User: How can a binder cover a greasy, mostly helical patch on ribonuclease VapC from Hyphomicrobiales while accommodating the charged side chains around it?

Target: MIVLDTDVLSELMKPPALVSGAVVSWFARVRPEAAFTTTITVAEIRSGLAFMPDGRRKEEKTAMFERVLAAAFGPRILPFDLAAAASYASIVAARRREGLGGKPLDHLIAAIAQAAGMMVATRNLRDFSGCGVAVVDPWTD

Starting 78-residue minibinder: RRRRRRRERQVRKLLRYARRRYDDGEFDDFDDVDIDELIDFAGQIFAIWFLNQLPDDATDEEIKAQARKFLEFLAKLQ

Here is the predicted structure of the unmutated complex.
Amino acid sequence: MIVLDTDVLSELMKPPALVSGAVVSWFARVRPEAAFTTTITVAEIRSGLAFMPDGRRKEEKTAMFERVLAAAFGPRILPFDLAAAASYASIVAARRREGLGGKPLDHLIAAIAQAAGMMVATRNLRDFSGCGVAVVDPWTD
Amino acid sequence: RRRRRRRERQVRKLLRYARRRYDDGEFDDFDDVDIDELIDFAGQIFAIWFLNQLPDDATDEEIKAQARKFLEFLAKLQ
């Protein structure tokens, strides 16, 4: 069971000519039922789409994202719930004690994955280190 | 590493075979939807999903047959 972070999911939605062959090869080894994402990643991608200029292109990309999300992930979109909130508090406290910074959204993703007992697929190994989750980098794995 | 390159090639083959079937006019169900944009935006995710139904050493004929199923799925997705 593995949670795809925002960078990994975004990479997989690139045109075939532009997508990393390493990420494609890695994802091809993951069973569909084992691939998860989070409401945090959904929020990040929706925010990026919302920043596009209004018009046909924005509408088409938004519709495509929503179809892909429903069809590919459906019940495998993990929310930030009370268990994840407890994990988040522990992660932030531990990182602060070690003088480690990081992006709050990445720590929310890590908290969801930790509470669910799942790994995280991410390119940002530094931001996820010390969060109590196993990580893999699809670009180098 | 040979298995990594094999899967990458299989994904690209599946996408290429689906594109040829579309270009040959086998599916007219894509009214007002650009199949190129659908393949470009999400093709890897669904192509991998359909490829995972095949063994690792699937033949070109098996991949070609799966590409037909993949294209049928994309037509229903729009």

Advisor: The starting design lays the nonpolar face of helix 2 across the patch, with helices 1 and 3 at the edges. All structures and outcomes here are computed, not measured, and real binding may differ. Each variant is built on and compared with the reference, the best design so far. Residues are the binder's unless labelled as the target's.

User: L77 in helix 3 rests against target A71. Would I regret ordering L77->D?

Advisor: Not really; predicted binding is about unchanged, so the reference stays. D77 forms a salt bridge with target R67, perhaps offsetting the lost nonpolar contact.

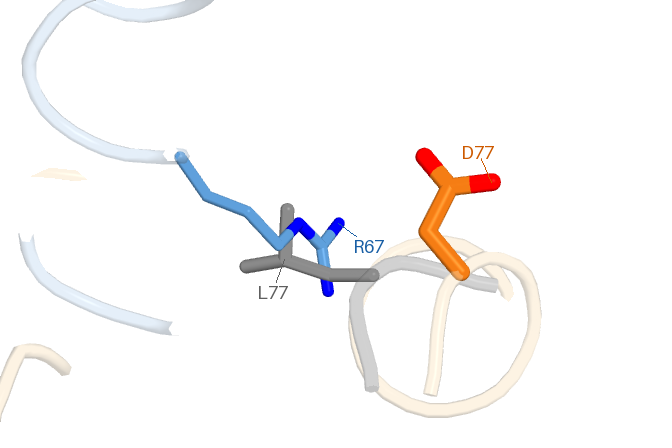
L77->D near target R67, with the old side chain gray, the new one orange and target residues blue. In every panel, a dashed line is a polar contact in that particular model; the text follows the consensus of the predictions, so the two can differ.

User: R12 in helix 1 has no consistent target contact. Does R12->Y compromise binding?

Advisor: Yes, in the prediction. The variant cannot be placed reliably, and the contacts offer no explanation.

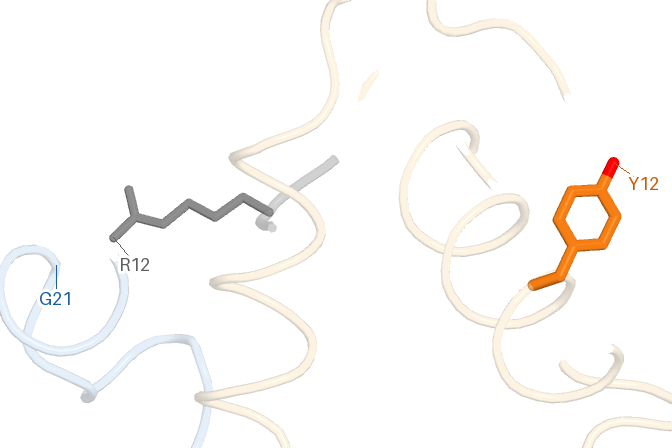
R12->Y beside target G21, overlaid on the reference pose.

User: In helix 2, I45 touches target L12 and F27, and F46 touches target V68, A71 and A72. What is your estimate for I45->W with F46->Y?

Advisor: Weaker binding, by this estimate, with no dependable pose. Extra bulk may crowd this nonpolar surface, though either edit could be responsible.

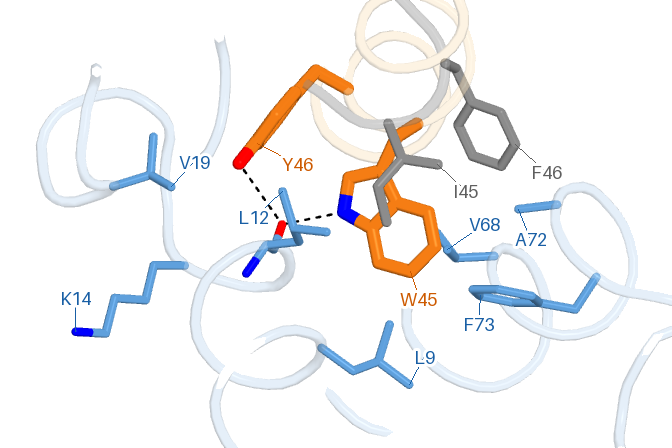
I45->W and F46->Y among target L12, V68 and A72.

User: Does L77->K, replacing the leucine against target A71, weaken or strengthen binding?

Advisor: Neither; predicted binding holds steady, and leucine stays. K77 only grazes target R67, while F46 shifts from target A71 and A72 toward target M64. Tolerance of either charge suggests position 77 contributes little.

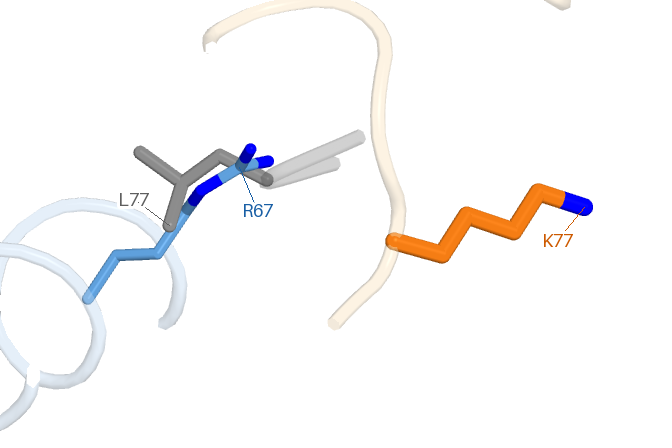
L77->K near target R67.

User: F46 covers target V68, A71 and A72, while N52 brushes target A28 and V30. Could F46->M with N52->S weaken the interaction?

Advisor: Yes, it is predicted to. The new contacts are uncertain; losing the ring's broad surface or the amide's reach might matter.

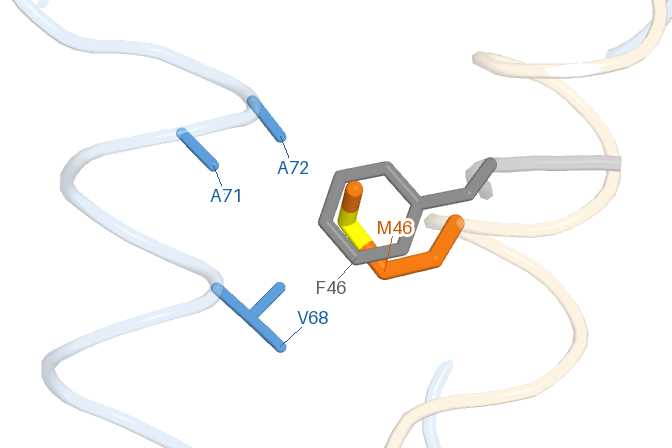
F46->M beside target V68, A71 and A72.

User: F41 in helix 2 nestles among target M13, M64, F65 and V68, sharing the last with F46. Categorise F41->Y with F46->D.

Advisor: Affinity-reducing, as modelled. No reliable pose emerges, but burying a hydroxyl and a carboxylate against nonpolar residues is plausibly costly.

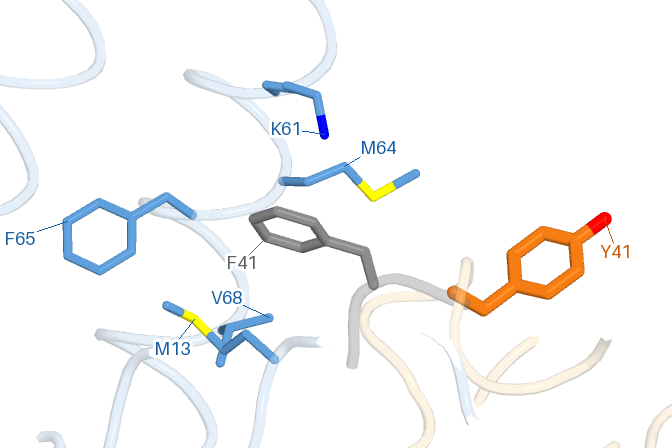
F41->Y among target M13, M64, F65 and V68, overlaid on the reference pose.

User: The terminal Q78 only skims target R67. Would I regret Q78->L?

Advisor: No, predicted binding improves, and this becomes the reference. L78 also just skims target R67, so the contacts leave the gain unexplained.

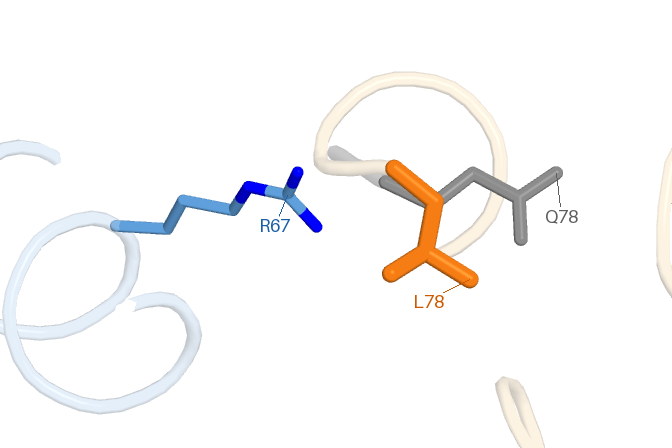
Q78->L near target R67.

User: In helix 2, E37 lies near the like-charged target E60, and N52 now hydrogen-bonds to the backbone of target A28. Does E37->R with N52->V compromise binding?

Advisor: Yes, severely in the prediction, leaving no trustworthy pose. Valine's side chain cannot hydrogen-bond, and arginine may be repelled by target R57 and K61.

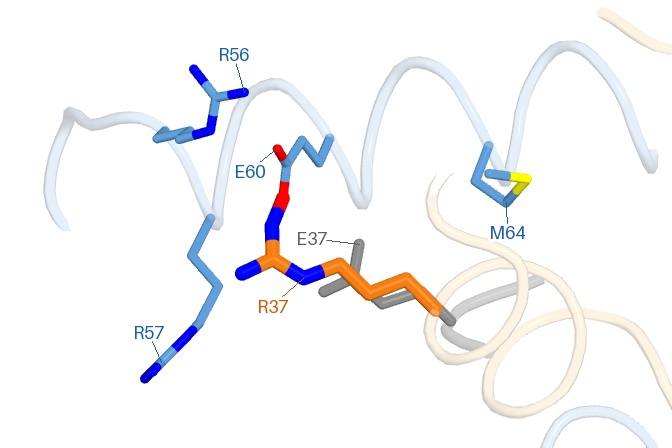
E37->R among target R56, R57, E60 and M64.

User: R19 in helix 1 has no steady target partner, and D40 in helix 2 leans on target P15. Your estimate for R19->K with D40->K?

Advisor: Much weaker binding, by this estimate. Placement is uncertain, but a new positive charge near target K14 may be unfavorable.

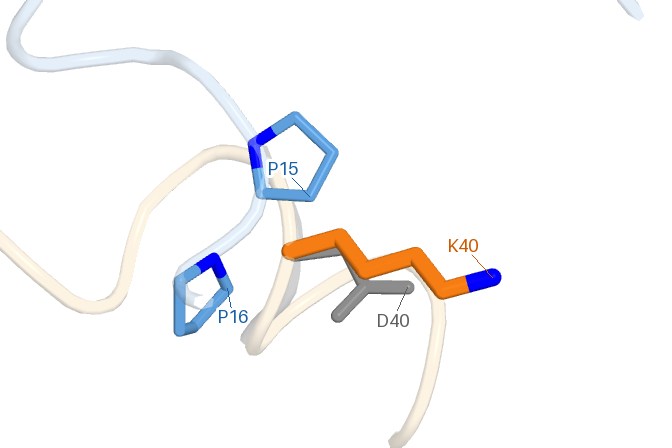
D40->K beside target P15 and P16.

User: F46 spans target V68, A71 and A72, while L77 now brushes target R67 and A71. Does F46->L with L77->T weaken or strengthen binding?

Advisor: It weakens predicted binding. L46 retains only target A71, and T77 grazes target R67. Leucine probably covers this surface less well than the ring.

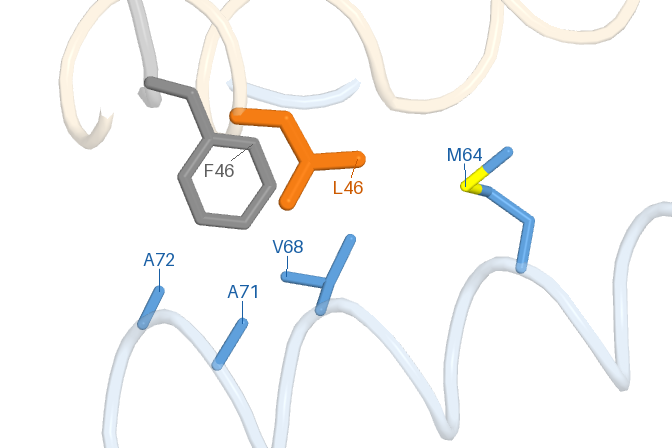
F46->L beside target M64, V68, A71 and A72.

User: E8 in helix 1 meets target G21, and F73 in helix 3 hardly reaches target A71. Could E8->L with F73->Y weaken the interaction?

Advisor: Yes, that is the prediction. L8 adds contact with target V24 and Y73 remains peripheral, so the contacts don't explain the loss.

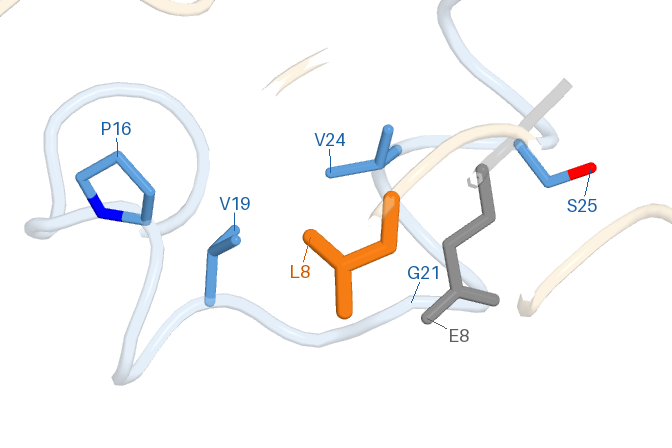
E8->L near target G21, V24 and S25.

User: L15 in helix 1 touches target P16, and D40 touches target P15. Categorise L15->F with D40->N.

Advisor: Roughly affinity-neutral, as computed, and neither edit is kept. Both proline contacts persist, suggesting that position 40 need not be negative.

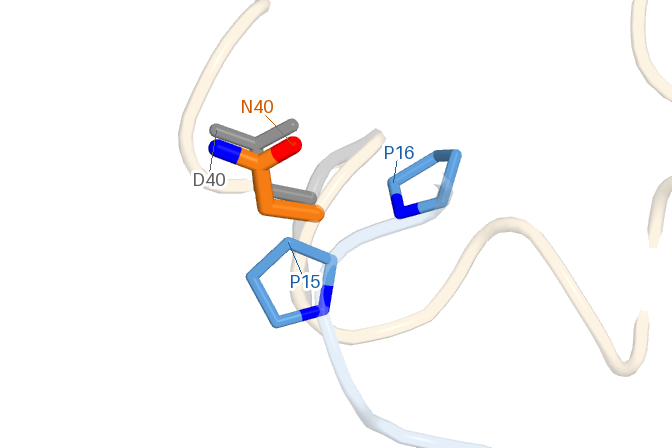
D40->N beside target P15 and P16.

User: F41 sits among target M13, M64, F65 and V68, and N52 bonds to target A28's backbone. Would I regret F41->M with N52->Q?

Advisor: No, predicted binding improves greatly, and both edits enter the reference. M41 keeps target M64, F65 and V68, while Q52 hydrogen-bonds to the backbones of target A28 and V30. F46 loses target V68. Flexible methionine may fit better and the longer amide may reach further, but their contributions cannot be separated.

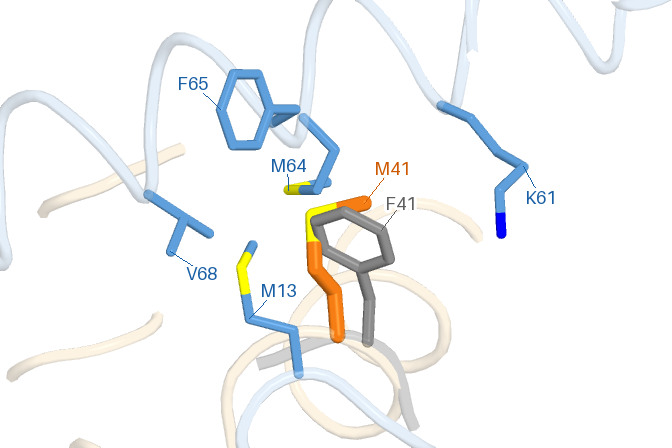
F41->M among target M13, M64, F65 and V68.

User: F46 now contacts target A71 and A72, and L78 rests on target M64. Does F46->L with L78->A compromise binding?

Advisor: Yes, the predicted loss is large. L46 holds only target A72, and A78 merely brushes target R67. Shrinking both probably sacrifices nonpolar coverage.

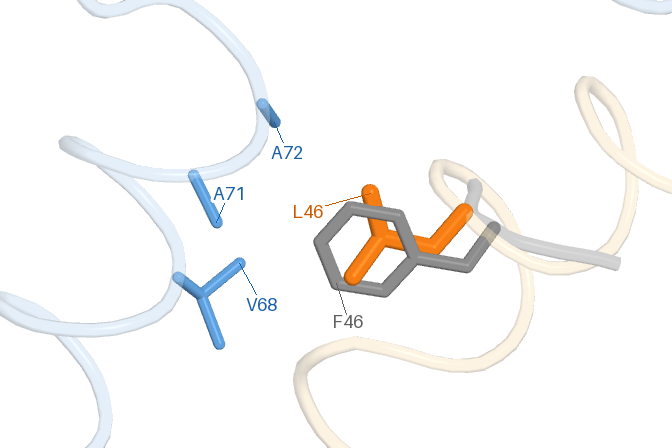
F46->L beside target V68, A71 and A72.

User: R4 in helix 1 hydrogen-bonds with target S25 and D141, close to the positive target R29. Q44 in helix 2 touches target P16 and V19. Your estimate for R4->Y with Q44->D?

Advisor: Far weaker binding, by this estimate. Y4 lies against the same residues but loses the bond to target D141's backbone. D44 loses target V19, and L38, M41 and L77 also shed contacts. A charge beside nonpolar residues may contribute.

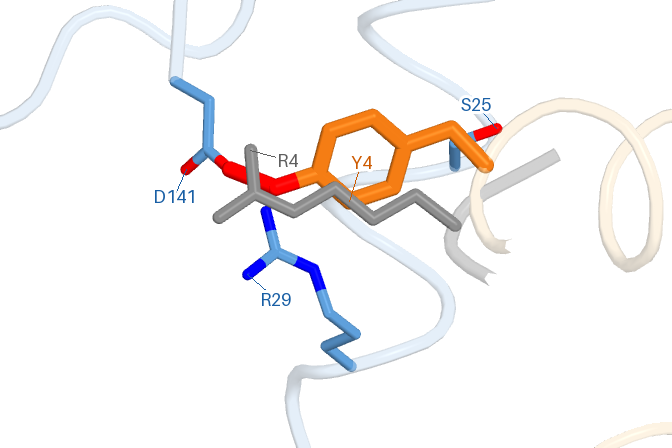
R4->Y near target S25, R29 and D141.

User: I39 in helix 2 grazes target P16. Does I39->L weaken or strengthen binding?

Advisor: Neither; modelled binding is steady and the reference stays. L39 has no consistent target contact, as befits a peripheral position.

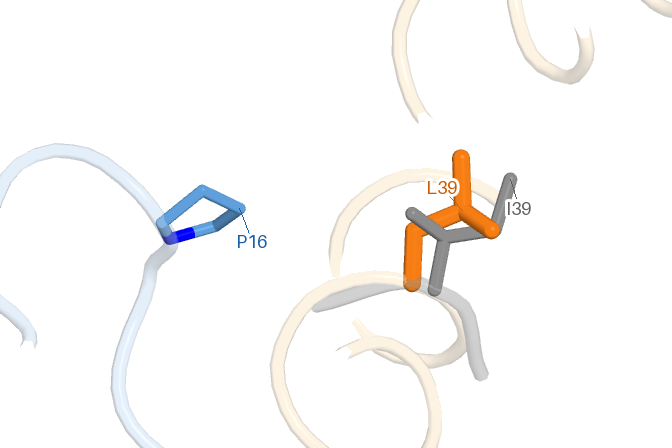
I39->L near target P16.

User: Could that I39->L edit weaken the interaction alongside Q44->S, which replaces the glutamine against target P16 and V19?

Advisor: Unlikely; the pair is predicted to strengthen it and becomes the reference. L39 grazes target P16, and S44 lightly touches target L12, K14, P16 and V19. R4 loses both its closeness to target R29 and its bond to target D141. Since I39->L alone is neutral, serine probably drives the gain, perhaps by easing crowding, though it may need L39.

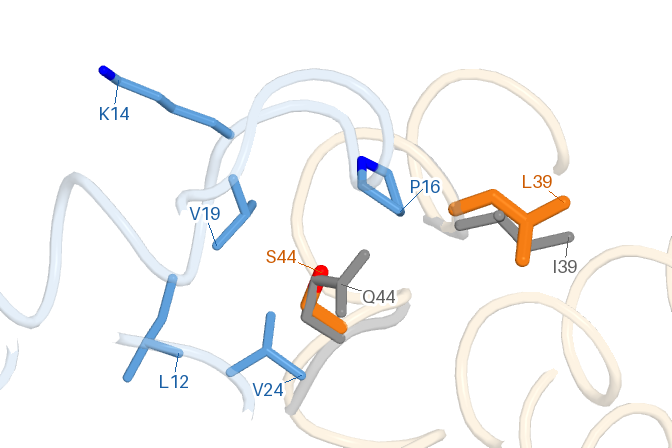
Q44->S and I39->L near target L12, K14, P16 and V19.

User: F46 meets target A71 and A72, and W49, a turn along, meets target F27, P32 and A72. Categorise F46->L with W49->Q.

Advisor: Strongly affinity-reducing, as predicted. L46 keeps both alanines. Q49 keeps target P32 and gains a bond to target A72's backbone, but loses target F27. That bond probably cannot repay the lost aromatic surface.

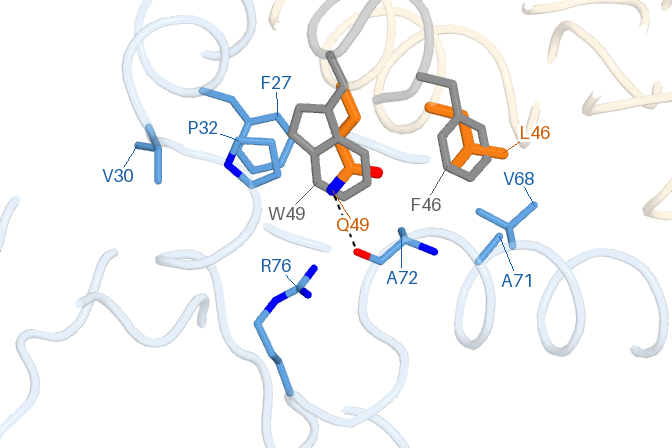
W49->Q and F46->L among target F27, P32, A71 and A72.

User: Which design comes out best?

Advisor: The one carrying I39->L, F41->M, Q44->S, N52->Q and Q78->L. Its interface is confidently modelled, and its predicted binding is far better than the starting design's.

Sequence: RRRRRRRERQVRKLLRYARRRYDDGEFDDFDDVDIDELLDMAGSIFAIWFLQQLPDDATDEEIKAQARKFLEFLAKLL

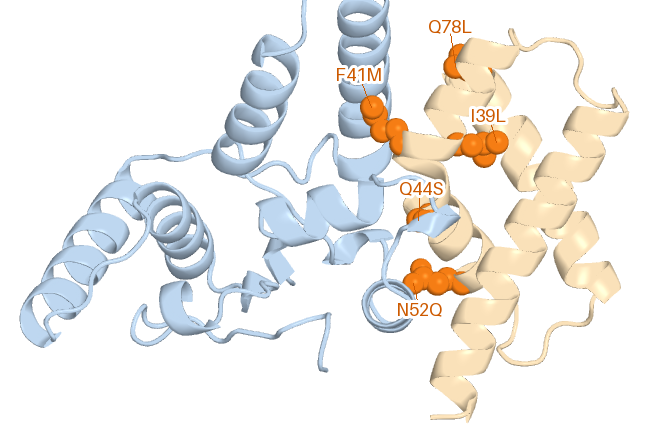
The whole complex, with the target pale blue, the binder pale orange and the edited side chains as orange spheres.

User: What does this target want from a binder?

Advisor: The predictions favor a nonpolar face on helix 2: methionine at 41 against target M13, M64, F65 and V68, isoleucines at 45 and 48 around target F27, and aromatic F46 and W49 over target A71, A72 and P32. At the edges, they favor a small neutral residue at 44, glutamine at 52 reaching the target backbone, leucine at 78 on target M64, and E37, which ends up salt-bridged to target K61.

They disfavor positive charge at 37 or 40, negative charge at 44, extra bulk at 45, and replacing F46 or W49. Those warnings rest on paired edits, so each is an inference, although every variant that replaces F46 is predicted to bind worse.